User: An arginine stands out amid the acidic and aromatic residues of a site on a DUF3775 domain-containing protein from Tateyamaria. I have an antibody Fv modelled against it.

Target: MELEIDRGILAQVVLMGRELDRAEPELRPVIERLGRDEQAELVAIMWIGRGAFDASDWAEARATAEAEATTPCADYVLGTPHFTDHIESGLDALGISIRDDEEALLR

Starting Fv: VH: EVQLQESGPSLVKPSQTLSLTCSVTGDSISSNIWSWIRKFPGNKLEYMGYISFRGGASYHPSLKSRISITRDTSKNQHYLQLSSVTTEDTATYYCANVNLQYWGEGTLVTVSA VL: DIVLTQSPATLSVTPGDSVSLSCRASQSVSSIVHWYQQKSHESPRLLIKYSSKLESGIPSRFSGSGSGTDFTLSINSVETEDFGMYFCQQAYFEPVTFGGGTKLEIK

Predicted complex (target, then binder):
Amino acid sequence: MELEIDRGILAQVVLMGRELDRAEPELRPVIERLGRDEQAELVAIMWIGRGAFDASDWAEARATAEAEATTPCADYVLGTPHFTDHIESGLDALGISIRDDEEALLR
Amino acid sequence: EVQLQESGPSLVKPSQTLSLTCSVTGDSISSNIWSWIRKFPGNKLEYMGYISFRGGASYHPSLKSRISITRDTSKNQHYLQLSSVTTEDTATYYCANVNLQYWGEGTLVTVSA
Amino acid sequence: DIVLTQSPATLSVTPGDSVSLSCRASQSVSSIVHWYQQKSHESPRLLIKYSSKLESGIPSRFSGSGSGTDFTLSINSVETEDFGMYFCQQAYFEPVTFGGGTKLEIK
């Protein structure tokens, strides 16, 4: 499965999101710089991991996230409880690994 | 077929802790997100919270100081604890999966002196 | 918390009538609105997900529409088994919230 959003960015969001109290000033711009379709993918991955959409409904989740931009993506994602767990669970359900990308960030 | 069943006491005294069990059959509890919902007299529904795939819980803000949702994967059960109950906690309690496709039968809990 | 206002509170109809039930959100919730039916002494039953997607096994006389803040559940030619409570629910923002319900009753 091919994503527009870079797996390295997904790894940054997860790792920095676990330390959000300290990392938010650096993480927020990472999300804000994403293009519209990348932000839609981030939100859709989170929705799948949170159980709002089933993984088989990926295309519908992505289209819905792209069509609705009423809340800025960074505000929405960073304000969602457990968003790092949801993103990881969503990636697992989609069969996407970010393990190598996480390891690269940790050295 | 996935089936959910709530169990626990039907009468609880004020200031005590309400404890309920949801038993799941037909699926592993680690393969879904499980939630608790209650329905008050007068038909008002409240989503109380859930436990995620990775075991982290998220709670309704009004309940955060008194609620705990946990699970035991070896028993295929998840649990609700609500401390310091008052008569305003009288409701029918349901367990469900997160997208509310599968619901338990519900159990009425009355909080009364 | 997102407030969902359902109207009317009670709707009295004769079998065969067609009806529409309204759900209005206090702010945009995208299309992440679901509709449930609850009959006396039964658990809620999912009818419509994502505003307009009919759940498997639900009769085609039920339909849903709307996006943003205004949502509608329609029942074409009400049958006797349709009487009961109807709830809308948003799952776009946490906490998940429900409307106050519409009671559909026989005239």

Model: That is Arg50. I mark heavy and light chain residues H: and L:, leave target residues unprefixed, and number each chain sequentially. All structures and outcomes here are computed predictions, untested by experiment.

User: Does binding get worse or better with H:Phe53→Leu plus L:Ser30→Leu?

Model: Better, the prediction says, so this variant becomes the working design. L:Ser30 touches only Glu68, whereas leucine also reaches Trp47 and Thr64, plausibly covering more nonpolar surface. H:Leu53 rests on Ser89, as phenylalanine does. Neither change can take sole credit.

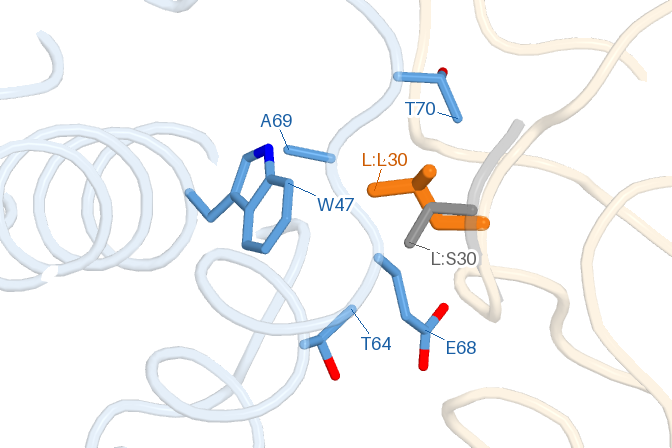
L:Ser30→Leu near Trp47, Thr64 and Glu68, with the old side chain gray, the new orange and the target blue. Throughout, dashed lines are the polar contacts of just the one model drawn; the description keeps to bonds found in a majority of the models.

User: What does L:Leu30→Ser with L:Ala91→Gly do?

Model: It greatly weakens predicted binding. Serine gives up Trp47 and Thr64. Glycine keeps the backbone hydrogen bond to Arg50, but its flexibility may unsettle the loop. The working design stays.

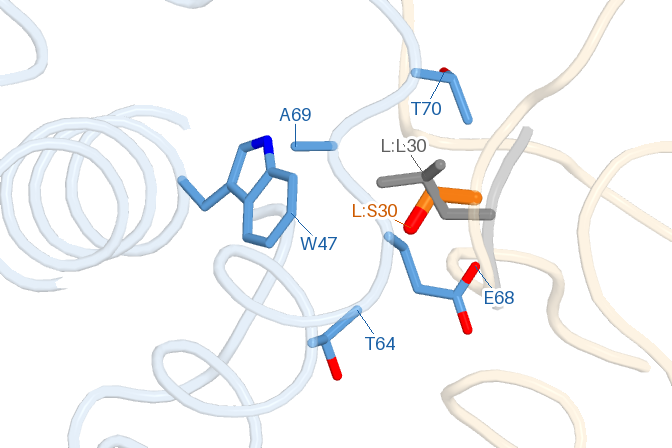
L:Leu30→Ser beside Trp47, Thr64 and Glu68.

User: Sort H:Tyr50→Gly plus L:Ser31→Pro: stronger binder, weaker binder, or no change.

Model: No change is predicted, so neither is kept. Glycine loses tyrosine's packing and hydrogen bond with His86, and proline trades hydrogen bonds to Glu68 for contact with Thr64. A new bond from L:Glu94 to His86 may help compensate.

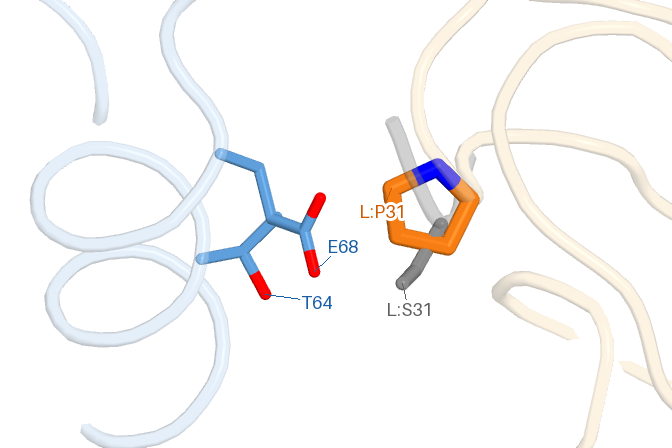
L:Ser31→Pro beside Thr64 and Glu68.

User: Comment on whether L:Leu30→Ser with L:Glu55→Val favours binding.

Model: It disfavours binding in the model and is dropped. Serine again loses Trp47 and Thr64, while L:55 has no steady target contact either way. The setback is smaller than with L:Gly91, hinting that the glycine carries its own cost.

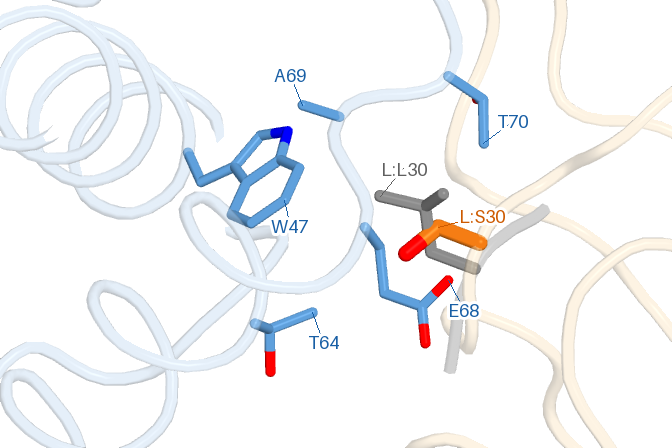
L:Leu30→Ser with Trp47, Glu68 and Thr70 nearby.

User: Is L:Lys49→Tyr plus L:Ala91→Tyr worse or better?

Model: Most likely neither, and the working design stands. L:Tyr91 adds packing on Arg50 and Ala52 and another hydrogen bond to the Arg50 backbone. Replacing L:Lys49 removes salt bridges to Asp54 and Asp57, so gain and loss may cancel.

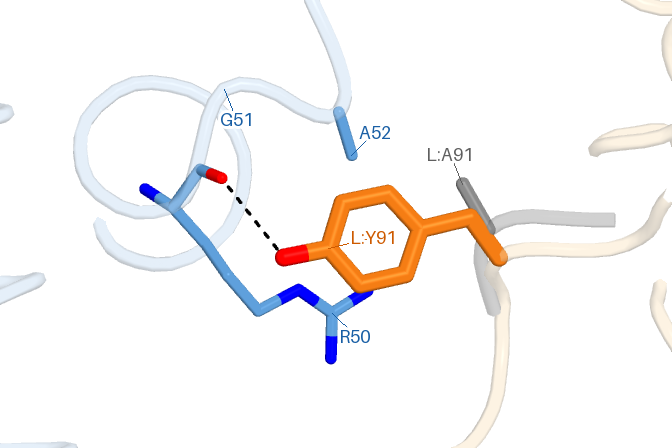
L:Ala91→Tyr beside Arg50, Gly51 and Ala52.

User: What do H:Gly56→Asn and H:Asn99→Thr do?

Model: They strengthen predicted binding, and both join the working design. H:Asn99 hydrogen-bonds to Asp54; threonine instead packs against Gly51 and Asp54, its compact branch perhaps fitting this loop more closely. H:Gly56 grazes His82, and asparagine makes no steady contact here, so its share is unclear.

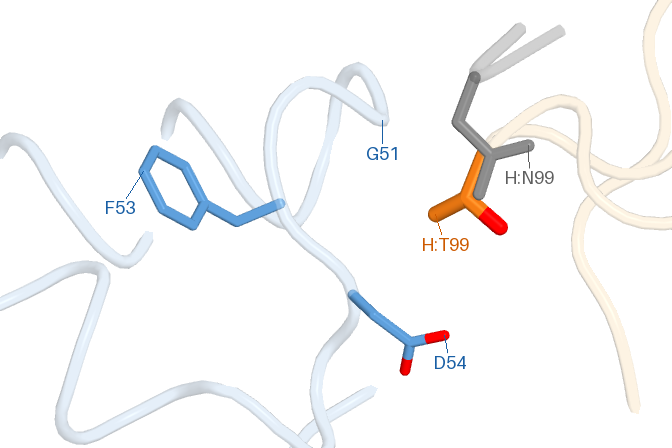
H:Asn99→Thr near Gly51, Phe53 and Asp54.

User: Where does H:Ser52→Thr plus H:Val98→Glu fall: stronger, weaker or unchanged?

Model: A stronger binder, as computed, and the new working design. H:Ser52 only brushes Ser89, but threonine, offering both a methyl and a hydroxyl, packs against His82 and Asp85 and hydrogen-bonds to Asp85. Neighbouring H:Tyr50 gains His82 packing and a bond to the Pro81 backbone. H:98 touches Gly51 before and after.

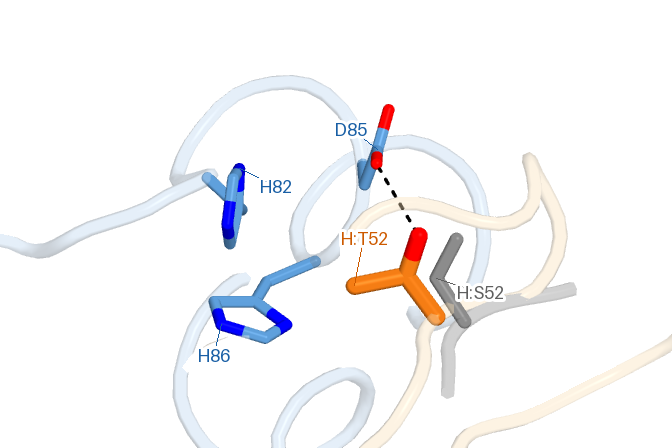
H:Ser52→Thr near His82, Asp85 and His86, with the old binder laid onto the new pose.

User: Does H:Glu98→Thr with L:Ala91→Ser favour or disfavour binding?

Model: It does neither in the model, so I keep the working design. H:98 still touches Gly51, and L:91 keeps its Arg50 backbone bond and Ala52 packing. Glutamate looks dispensable, which points to H:Thr52 as the likelier source of the previous gain.

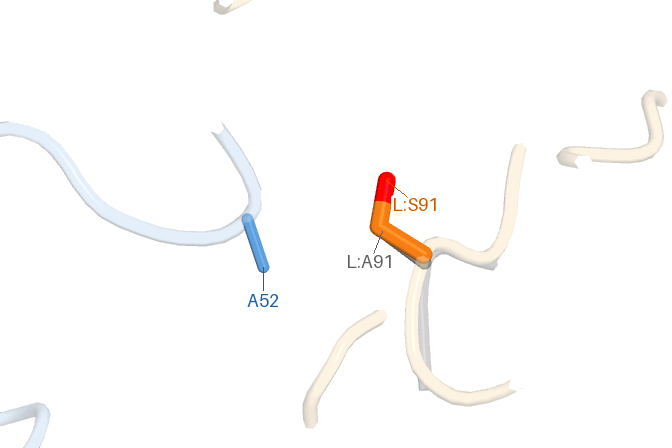
L:Ala91→Ser beside Ala52.

User: Can you tell me whether H:Arg54→Tyr plus L:Tyr92→Trp is worse or better?

Model: Far worse, most likely, and it is discarded. No reliable bound arrangement emerges, so there are no new contacts to interpret. H:Arg54 normally forms salt bridges with Asp85 and Glu88, which tyrosine cannot do. L:Tyr92 lies against Trp47 and Tyr76, where tryptophan might be too bulky.

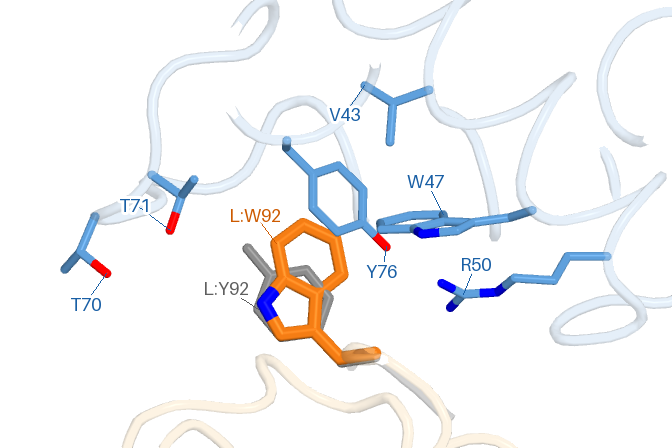
L:Tyr92→Trp near Trp47, Arg50 and Tyr76.

User: What is the effect of H:Thr52→Lys with L:Tyr50→His?

Model: Predicted binding weakens sharply, so both are dropped. Lysine still touches Asp85 but loses the hydrogen bond and His82, despite its complementary charge. Histidine keeps Phe53 and bonds to the Ala52 backbone, but gives up tyrosine's contacts with Asp54, Asp57 and Glu60.

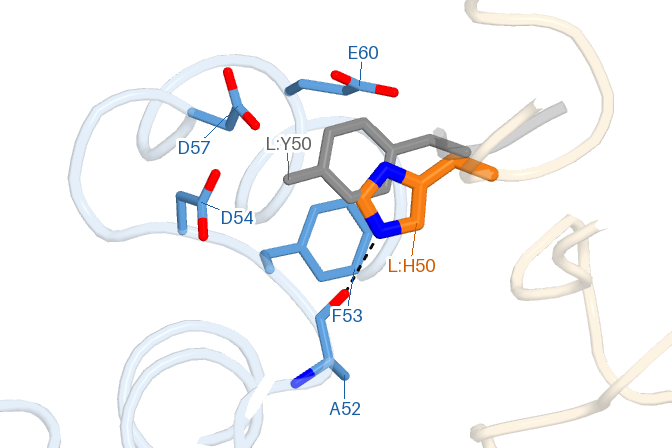
L:Tyr50→His near Ala52, Phe53, Asp54, Asp57 and Glu60.

User: Sort H:Thr52→Lys plus L:Glu94→Tyr into the same three bins.

Model: A much weaker binder by prediction, also set aside. The model cannot place this variant with confidence. Both changes put larger side chains at occupied spots, H:52 against His82 and Asp85 and L:94 against Arg50 and Pro81, so crowding is possible.

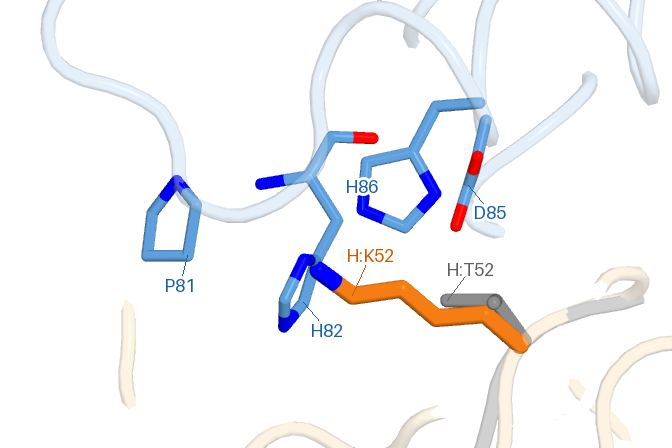
H:Thr52→Lys near His82 and Asp85, with the variant laid onto the earlier design's pose.

User: Comment on H:Tyr50→Leu together with L:Phe93→Leu.

Model: The pair strongly disfavours modelled binding and is not kept. L:Leu93 gains packing on Tyr76, but H:Leu50 merely grazes Arg50, abandoning Pro81, His82 and His86. H:Thr52 loses its contacts too. Since glycine at H:50 is tolerated before H:Thr52 arrives, the ring may matter mainly in this newer arrangement.

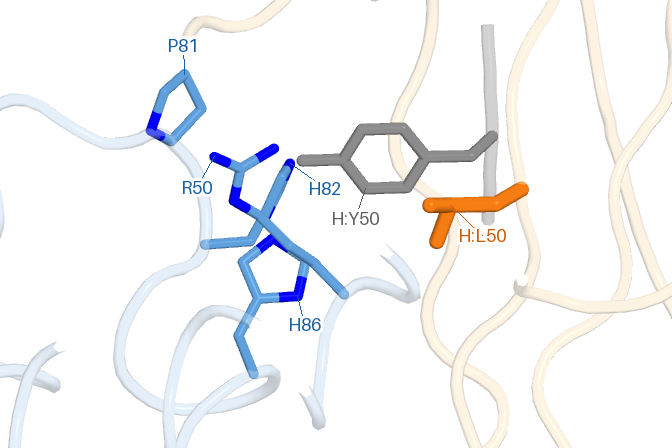
H:Tyr50→Leu near Arg50, Pro81, His82 and His86.

User: Does binding get worse or better with H:Arg54→Lys and L:Lys49→Tyr?

Model: Much worse, in all likelihood, so the working design stays. H:Lys54 touches Asp85 and Glu88 without forming either salt bridge, perhaps because it lacks arginine's broad guanidinium group. L:Tyr49 loses the Asp57 bridge. That change also appears in a neutral variant, so I suspect H:54 more.

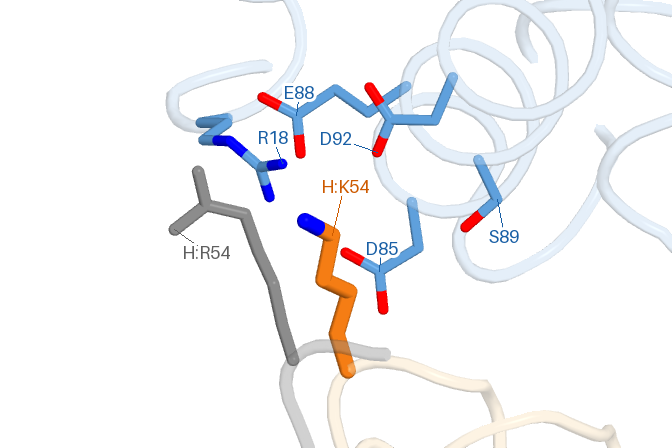
H:Arg54→Lys near Arg18, Asp85, Glu88 and Asp92.

User: What does H:Thr52→Ala plus H:Ser58→Arg do?

Model: It weakens predicted binding considerably and is dropped. Alanine loses threonine's hold on His82 and Asp85. Arginine, replacing a serine that hardly reaches the target, packs on His82 and forms a salt bridge with Asp85, yet reaching the same partners does not rescue the variant.

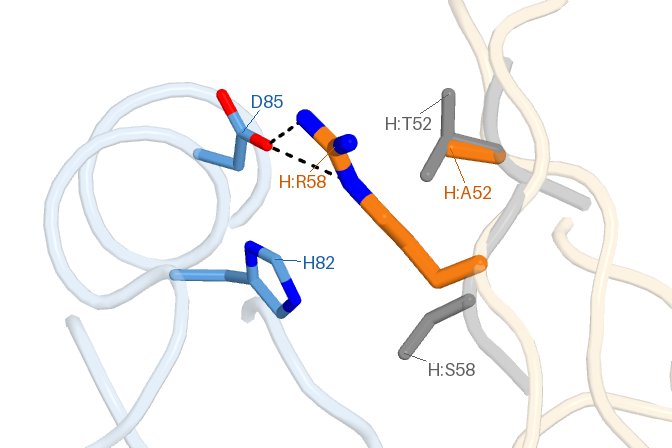
H:Ser58→Arg and H:Thr52→Ala near His82 and Asp85, with the old binder laid onto the new pose.

User: Stronger, weaker or no change for H:Tyr50→Phe plus H:Gln101→Asn?

Model: No change is expected, and neither is adopted. Phenylalanine loses the hydrogen bonds to Pro81 and His86 but still packs on both histidines, suggesting the ring matters more than the hydroxyl. H:101 makes no steady target contact in either form.

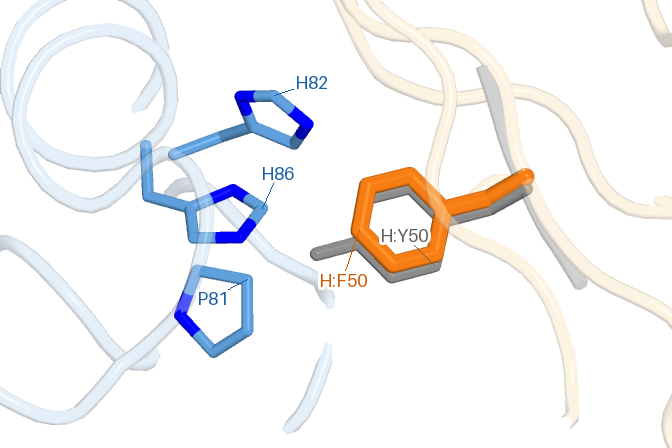
H:Tyr50→Phe beside Pro81, His82 and His86.

User: Do L:Leu30→Ala and L:Glu94→Asp favour or disfavour binding?

Model: Neither, as modelled, so the working design holds. Aspartate keeps Pro81 but loses Arg50. Alanine keeps only Glu68, just as serine does, so lost leucine packing cannot fully explain the serine variants. A nonpolar residue may suffice, though the contacts do not settle this.

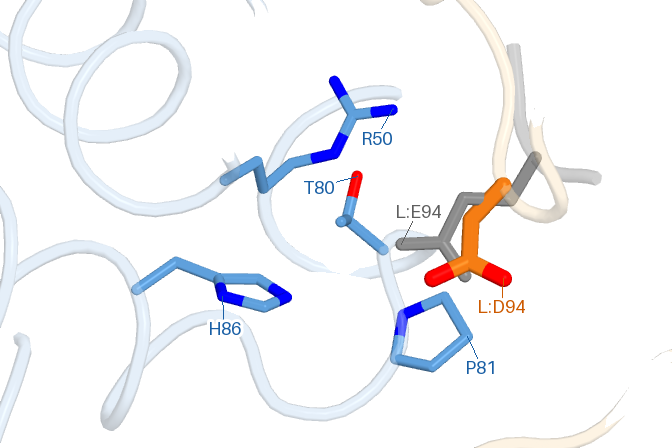
L:Glu94→Asp near Arg50, Pro81 and His86.

User: Is H:Tyr50→His with L:Lys53→His worse or better?

Model: Far worse, the prediction says, and it is not kept. H:His50 touches Arg50 instead of Pro81 and the histidines, and H:Thr52 again loses its contacts. L:His53, probably mostly uncharged, touches Glu60 but forfeits lysine's salt bridges to Asp57 and Glu60. Either change could be responsible.

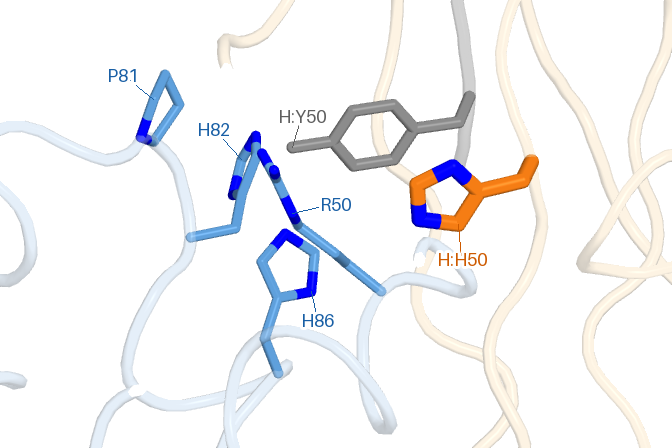
H:Tyr50→His near Arg50, Pro81, His82 and His86.

User: Which design is best overall?

Model: The working design, carrying H:Ser52→Thr, H:Phe53→Leu, H:Gly56→Asn, H:Val98→Glu, H:Asn99→Thr and L:Ser30→Leu. It is predicted to bind far better than the start, with a confidently modelled interface.

Its sequence: VH: EVQLQESGPSLVKPSQTLSLTCSVTGDSISSNIWSWIRKFPGNKLEYMGYITLRGNASYHPSLKSRISITRDTSKNQHYLQLSSVTTEDTATYYCANETLQYWGEGTLVTVSA VL: DIVLTQSPATLSVTPGDSVSLSCRASQSVLSIVHWYQQKSHESPRLLIKYSSKLESGIPSRFSGSGSGTDFTLSINSVETEDFGMYFCQQAYFEPVTFGGGTKLEIK

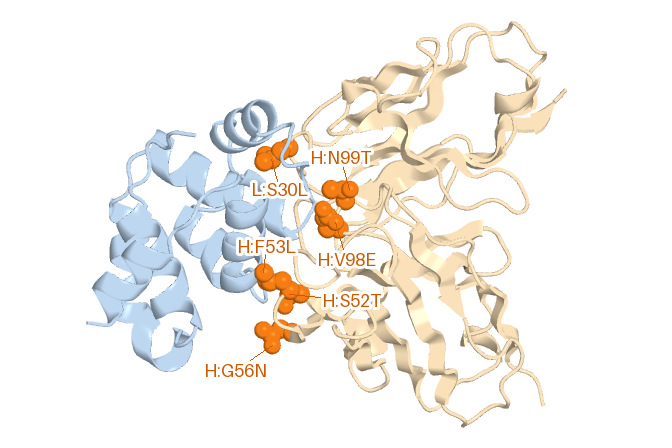
The whole final complex, with the target pale blue, the binder pale orange and side chains that differ from the start as orange spheres.

User: What does this target want from a binder?

Model: Around His82, Asp85 and His86, the predictions favour threonine at H:52 beside tyrosine or phenylalanine at H:50. In this design H:Leu53 also packs on Asp85, Glu88 and Ser89, and H:Asn56 bonds to Asp85. The acidic patches appear to suit H:Arg54 at Asp85 and Glu88, and L:Lys53 with L:Tyr50 at Asp57 and Glu60.

Near Trp47, the predictions favour leucine or alanine at L:30 and keeping L:Tyr92, which joins L:91 in binding Arg50 through the backbone. H:Thr99 lies against Gly51, while H:98 seems permissive.

Because the changes come in pairs, individual blame is uncertain. Still, the predictions argue against lysine or alanine at H:52, leucine or histidine at H:50, replacing H:Arg54 even with lysine, serine at L:30 and glycine at L:91.